Side-chain chemistry at an antibody interface with ribosomal protein uL30

A surface that mixes aliphatic side chains with charges of both signs poses a double problem for a binder, which must cover the nonpolar groups without stranding the charged ones away from water. Such a site, built from helix, strand and loops, was presented by the large ribosomal subunit protein uL30 from Chloroflexota. The binder was an antibody Fv.

The target sequence was: MKLLQRLKKTRRLRMMMMARLKIRWDRSQIGYPEDQRRTIRALGLRRLHQTIERDDSPTIRGMLHKVRHLISVEILEGGTK

The starting design was: VH: QVQLVQSGAEVKKPGSSVKVSCKASGGSFYFNLLSWVRQAPGQGLEWMGWIVHFYGKTNYAQKFQGRVIITADESSNTAYMELNSLKSEDTAVYYCAKDGLYIGSDGSPTALMGRDIWGQGTMVTVSS VL: DIVLTQTPLSLPVSLGDQASISCRSSQSLVDSNGNNYLHWYLQKPGQSPKLLIYKASNRASGVPDRFSGSGSGTDFTLKISRVEAEDLGVYFCSQYLLNLPWTFGAGTKLELK

All structures and binding outcomes here were computed, and no affinity measurement supports them. Residues are numbered sequentially along each chain; H: and L: mark the antibody's heavy and light chains, and unprefixed residues belong to the target.

In the starting model, CDR-H1 lay against a largely nonpolar patch, CDR-H2 reached Leu64 and Arg68, and CDR-H3 ran beside the strand from Ile71 to Ile75. Framework residue H:Glu74 formed a salt bridge with Arg61. Each mutant was made from, and compared with, the best design so far, called the working design.

The first mutant combined H:Asn32→Tyr in CDR-H1 with H:Asp99→Thr, H:Gly100→Arg and H:Leu101→Val in CDR-H3. The asparagine had only grazed Ile75 and Glu77, and the others had made no lasting contact. On assessment, the binder was predicted to far outperform the starting design, and all four edits were kept. In a shifted pose, H:Tyr32 rested on Ile75, while H:Arg100 formed a salt bridge with Glu74, hydrogen-bonded to the Ile75 backbone and lay against Glu77. H:Ser105 gained a backbone hydrogen bond with Ile71, although H:Lys98 lost its salt bridge to Glu77. Adding a cation and removing an anion plausibly suited this acidic stretch, but no edit was isolated.

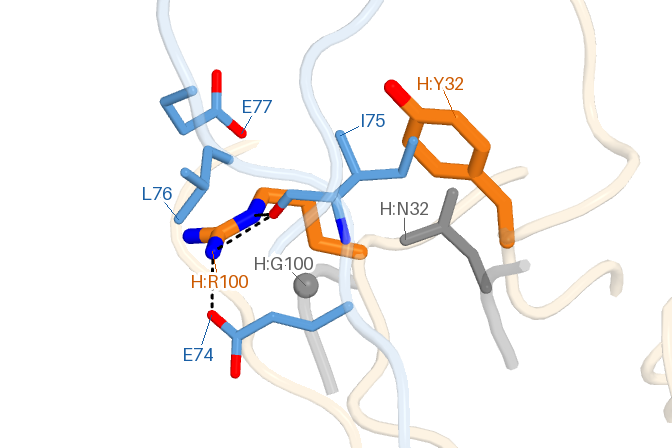
H:Gly100→Arg and H:Asn32→Tyr are shown near Glu74, Ile75 and Glu77, with old side chains gray, new ones orange and target residues blue. These views use one predicted model apiece and draw its polar contacts as dashes; the text goes by what most predictions agree on, which may be fewer bonds.

H:Ser28→Tyr was then paired with H:Ser105→Gly. H:Ser28 had hydrogen-bonded to Arg61, and H:Ser105 had touched Asp26, Leu70 and Ile71 besides making its backbone bond. With these edits, predicted binding fell sharply. The tyrosine reached Met17, Ala19 and Asp56, and the glycine backbone bonded to Asp26 and Ser72. These contacts apparently did not compensate for the bonds lost to Arg61 and Ile71.

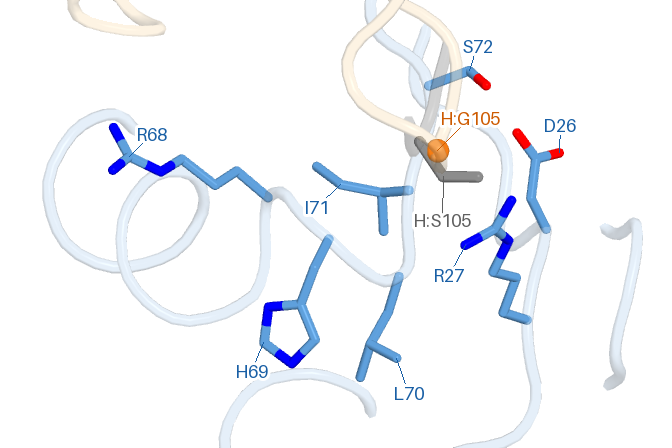
H:Ser105→Gly is shown with Asp26, Leu70, Ile71 and Ser72.

Another mutant carried H:Tyr30→Leu, H:Tyr32→Pro, H:Tyr102→Met and H:Gly104→Arg. The tyrosines had contacted, in order, Arg61, Ile75, and Arg24 with Ser72; the glycine had skirted Ile71 and Ser72. All told, the variant was predicted to bind much more weakly. It could not be placed reliably on the target, so its contacts were unknown. Removing aromatic rings while altering the backbone freedom of two loops offered several possible causes.

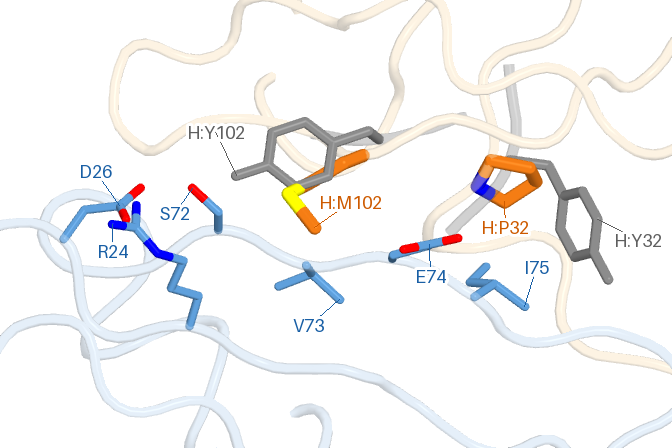
H:Tyr102→Met and H:Tyr32→Pro are shown with Arg24, Ser72 and Ile75.

H:Phe31→Gly was examined with H:Leu112→Ala. The phenylalanine had nestled among Leu21, Asp56, Arg61, Leu64, Val73 and Ile75, and the CDR-H3 leucine had leaned on Glu74. The binder was predicted to fall far short of the working design, and no dependable binding geometry emerged. Glycine would leave the nonpolar patch uncovered, a likely cost, although the shortened leucine may have contributed.

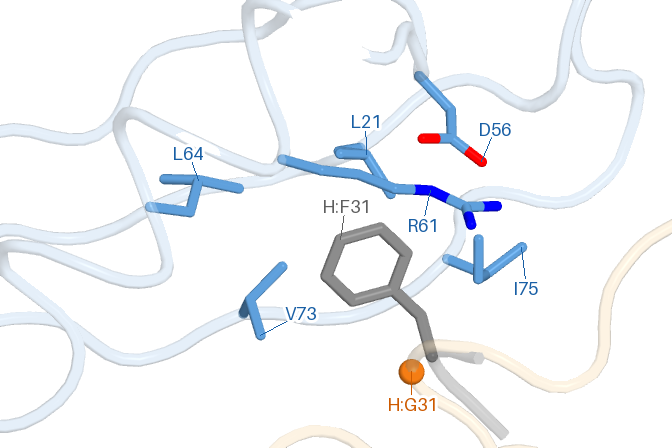
H:Phe31→Gly is overlaid on the earlier design's pose, among Leu21, Leu64, Val73 and Ile75.

H:Tyr102→Gln and H:Ile103→Val altered neighbours along the strand. The tyrosine had hydrogen-bonded to Arg24 and Ser72, and the isoleucine had met Val73 through both backbone and side chain. When these edits were made, computed binding went down. Glutamine lay against Glu74 without the tyrosine's hydrogen bonds, and valine kept the backbone bond but lost the side-chain contact. Either loss could have loosened the loop's hold.

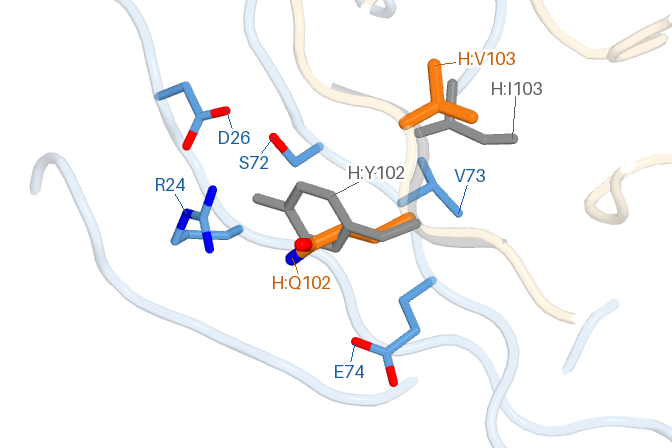
H:Tyr102→Gln and H:Ile103→Val are shown beside Arg24, Ser72, Val73 and Glu74.

H:Phe31→Ile and H:Arg100→Glu replaced the ring in the nonpolar patch and the cation paired with Glu74. Overall, this variant was expected to bind far more weakly, and its position on the target was uncertain. A carboxylate would probably be repelled by Glu74 and Glu77, and a branched side chain might fit the patch less well than a flat ring, but these effects were not separated.

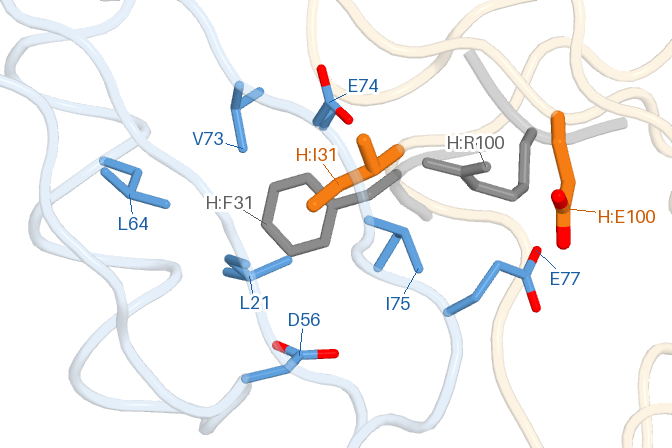
H:Phe31→Ile and H:Arg100→Glu are overlaid on the earlier design's pose, near Leu64, Val73, Glu74 and Glu77.

H:Tyr102→Arg was accompanied by L:Leu97→Val in CDR-L3. The tyrosine had bonded to Arg24 and Ser72, whereas the leucine had no persistent target contact. Assessment predicted that this binder would outperform the working design, and both edits were carried forward. H:Arg102 lay along Ser72 and joined H:Arg100 in pairing with Glu74, despite approaching the like charge of Lys22. The new salt bridge was the likelier source of the gain, since L:Val97 also stayed clear of the target.

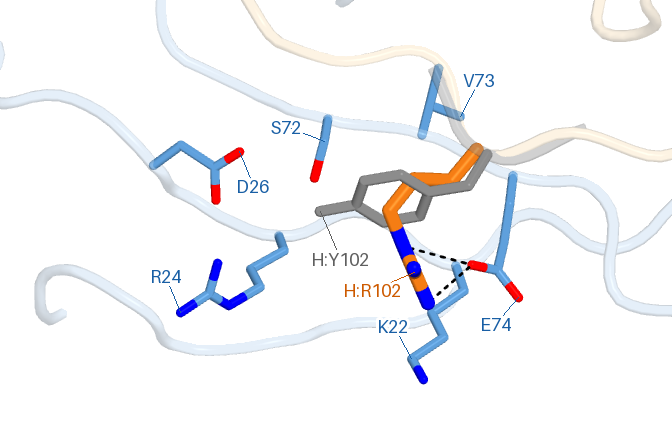
H:Tyr102→Arg is shown with Lys22, Arg24, Ser72 and Glu74.

H:Tyr32→Ser and H:Arg102→Tyr next exchanged the ring on Ile75 and the new partner of Glu74. With both in place, modelled binding dropped steeply. Serine scarcely reached Ile75, and tyrosine recovered its bonds to Arg24 and Ser72 at the expense of the salt bridge. The lost charge pair probably mattered, perhaps compounded by H:Ile103 slipping off the Val73 side chain.

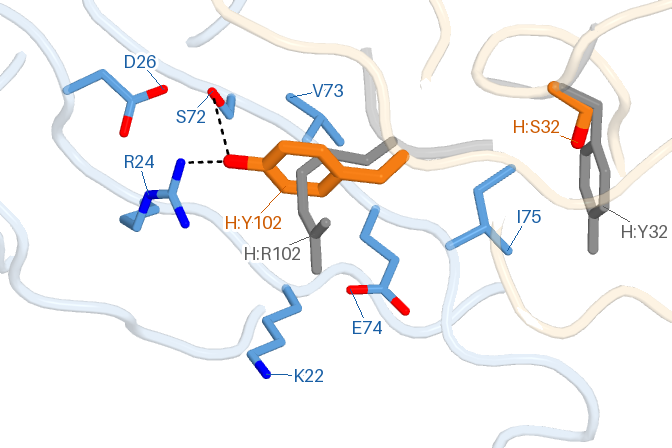
H:Arg102→Tyr and H:Tyr32→Ser are shown with Arg24, Ser72, Glu74 and Ile75.

H:Phe31→Tyr, H:Tyr32→Pro, H:Ile103→Val and H:Leu112→Val together changed residues that had touched the nonpolar patch, Ile75, Val73 and Glu74, respectively. In sum, the variant was predicted to bind much more weakly, and it yielded no trustworthy pose. Proline may have distorted CDR-H1 while the shorter aliphatic residues thinned the CDR-H3 contacts, but no single cause could be assigned.

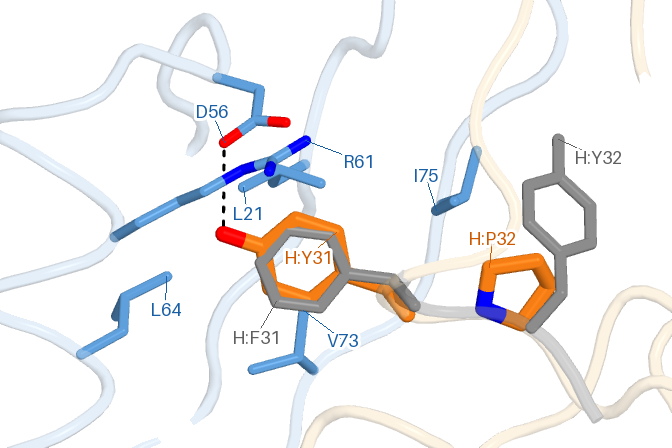
H:Phe31→Tyr and H:Tyr32→Pro are shown with Leu21, Asp56, Val73 and Ile75.

H:Tyr32→Asn was combined with H:Tyr55→Phe in CDR-H2, at rings that had rested on Ile75 and Arg68. The binder was predicted to perform much like the working design, which was retained. Phenylalanine preserved the contact with Arg68, suggesting that the hydroxyl was dispensable. Asparagine only brushed Ile75, so the ring of H:Tyr32 seemed to have contributed little to the first mutant's gain.

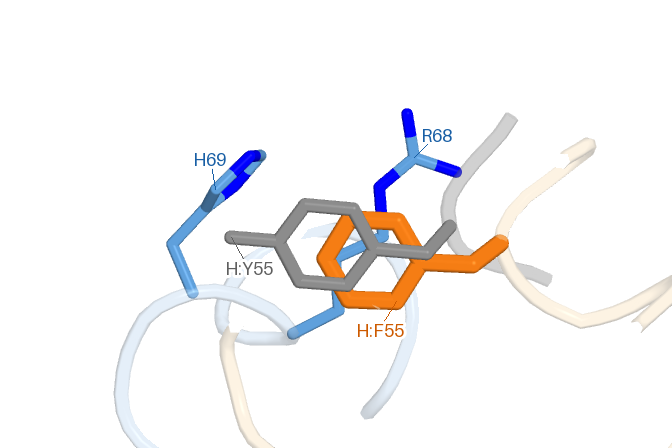
H:Tyr55→Phe is shown beside Arg68 and His69.

H:Phe31→Tyr returned, now with H:Ser105→Asn. The phenylalanine had filled the nonpolar patch, and the serine had touched Arg27, His69 and Leu70 while pairing with the Ile71 backbone. With these edits, predicted binding stayed about level, and neither was adopted. Tyrosine kept the ring's contacts and added a hydrogen bond to Asp56; asparagine kept the bond to Ile71. Both positions thus appeared to tolerate close relatives, and H:Tyr31 alone was unlikely to explain the earlier loss alongside H:Pro32.

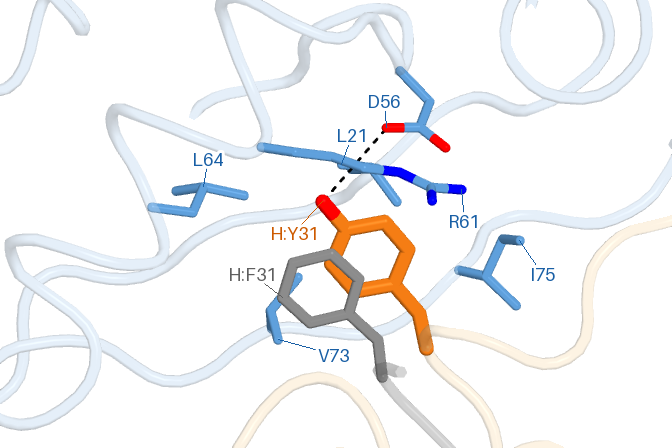
H:Phe31→Tyr is shown among Leu21, Asp56, Arg61, Leu64, Val73 and Ile75.

H:Tyr32→Phe and H:Ser105→Glu changed the ring on Ile75 and the small residue beside Arg27, His69 and Leu70. All told, this variant was computed to bind far more weakly, with no reliable placement on the target. A long acidic side chain near Asp26 may have been unfavorable, although the missing tyrosine hydroxyl could not be excluded as a cause.

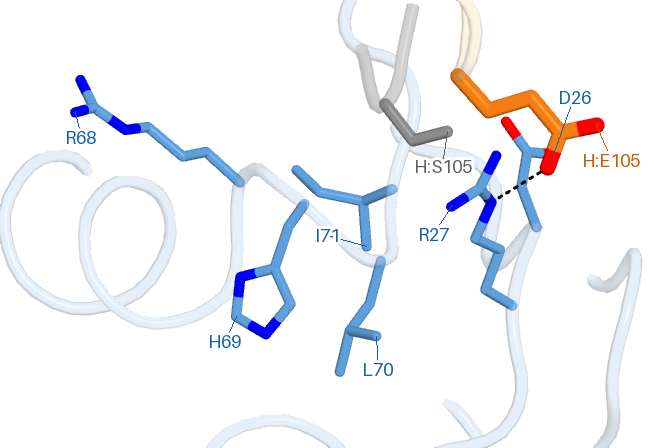
H:Ser105→Glu is shown near Asp26, Arg27, His69 and Leu70.

H:Arg102→Tyr was then joined to H:Ile103→Val, at residues that had engaged Glu74 and Val73. When assessed, the binder was predicted to underperform the working design by a wide margin. Tyrosine again bonded to Arg24 and Ser72 but offered Glu74 no charge, and valine again held Val73 only through the backbone. CDR-H2 gained bonds to Arg68 and Ile71, which apparently could not offset these losses.

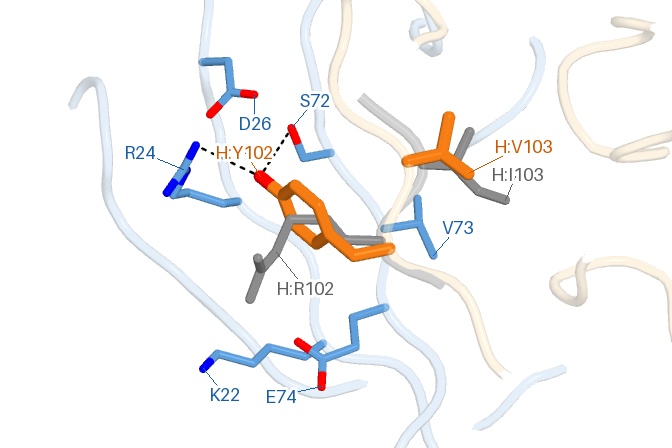
H:Arg102→Tyr and H:Ile103→Val are shown with Arg24, Ser72, Val73 and Glu74.

H:Tyr32→Phe was also tried with H:Arg115→Pro. The tyrosine had covered Ile75, and the CDR-H3 arginine had formed a salt bridge with Glu77. Once these edits were made, expected binding declined greatly. Phenylalanine still covered Ile75, whereas proline made no stable contact. The lost ion pair or a distorted loop seemed the likelier cause, although both mutants carrying H:Phe32 had fared poorly.

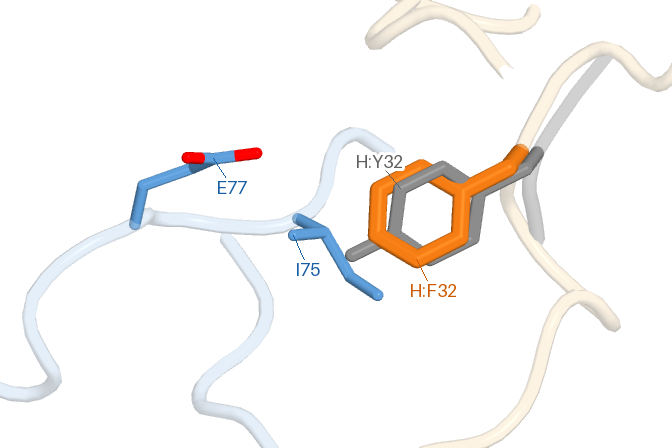
H:Tyr32→Phe is shown with Ile75 and Glu77.

H:Ile103→Pro and H:Gly104→Asp replaced the backbone partner of Val73 and a glycine that had lightly touched Arg68, Ile71 and Ser72. Taken as a whole, the variant was predicted to bind much more weakly. The pose shifted, and the aspartate's backbone bonded to Arg24. Proline touched Ser72 and Val73 but, lacking an amide hydrogen, lost the backbone bond, which probably weakened the pairing with the strand.

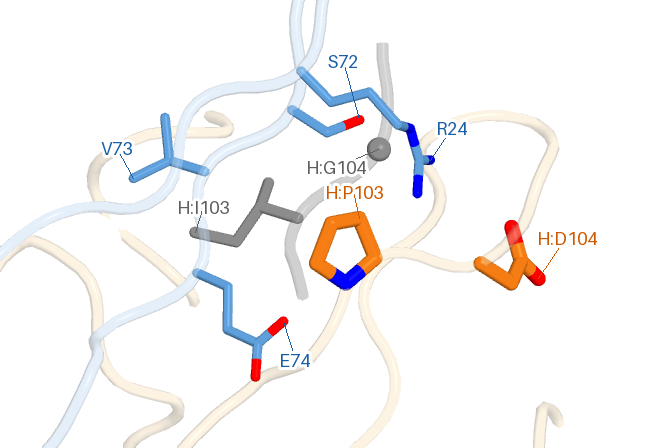
H:Ile103→Pro and H:Gly104→Asp are shown with Arg24, Ser72 and Val73.

L:Tyr96→Asn and L:Leu98→Gln altered CDR-L3 residues that had made no sustained contact with the target. The binder was predicted to outperform the working design, and both edits were kept. Neither new residue engaged the target, so the contacts did not explain the gain; an indirect effect on the neighbouring heavy-chain loops was possible.

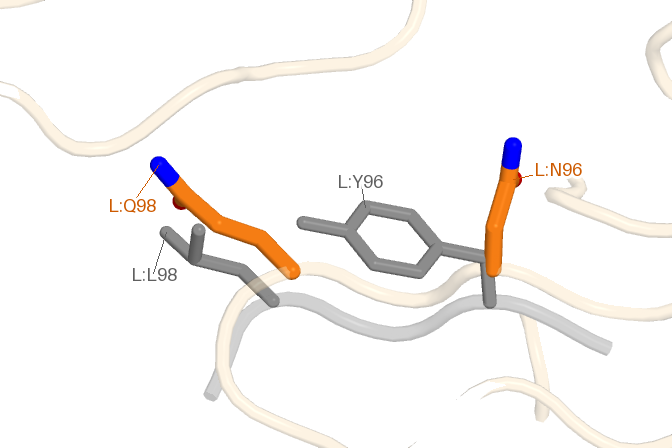
L:Tyr96→Asn and L:Leu98→Gln are shown, with no target residue close enough to be drawn.

This mutant was the best design overall, predicted to bind far better than the start through a confidently modelled interface. It carried H:Asn32→Tyr, H:Asp99→Thr, H:Gly100→Arg, H:Leu101→Val, H:Tyr102→Arg, L:Tyr96→Asn, L:Leu97→Val and L:Leu98→Gln.

Its sequence was: VH: QVQLVQSGAEVKKPGSSVKVSCKASGGSFYFYLLSWVRQAPGQGLEWMGWIVHFYGKTNYAQKFQGRVIITADESSNTAYMELNSLKSEDTAVYYCAKTRVRIGSDGSPTALMGRDIWGQGTMVTVSS VL: DIVLTQTPLSLPVSLGDQASISCRSSQSLVDSNGNNYLHWYLQKPGQSPKLLIYKASNRASGVPDRFSGSGSGTDFTLKISRVEAEDLGVYFCSQNVQNLPWTFGAGTKLELK

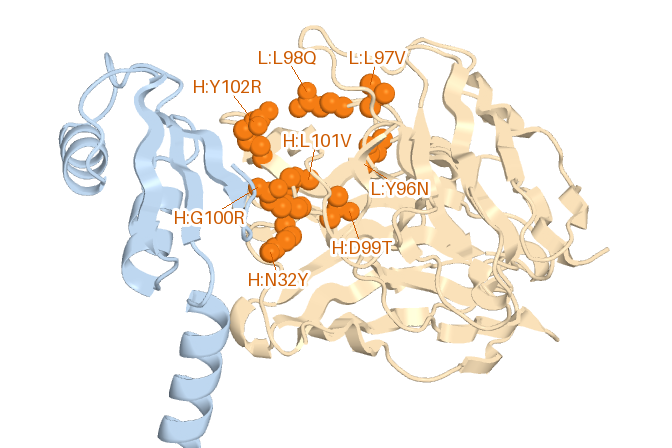
The whole final complex is shown with the target pale blue, the binder pale orange and side chains that differ from the start as orange spheres.

The predictions favored a heavy-chain interface that covered the nonpolar patch and answered the acidic stretch beside it, although edits made in combination left individual contributions uncertain. The patch around Leu21, Leu64, Val73 and Ile75 suited an aromatic ring at H:31, either phenylalanine or tyrosine. Glu74 suited arginines at H:100 and H:102. The strand favored backbone hydrogen bonds from isoleucine at H:103, which also covered Val73, and from a small neutral polar residue, serine or asparagine, at H:105. H:Tyr30 and H:Glu74 against Arg61, and rings at H:54 and H:55 against Arg68, completed the interface. H:Tyr32, which hydrogen-bonded to Glu77 in the final model, appeared replaceable by asparagine.

The computed results argued against glycine or isoleucine at H:31, acidic residues at H:100, H:104 or H:105, glycine at H:105, valine at H:103, and giving up the positive charge at H:102. They likewise disfavored proline at H:32, H:103 or H:115, where it could disturb the loops that presented these side chains and backbone groups to the target.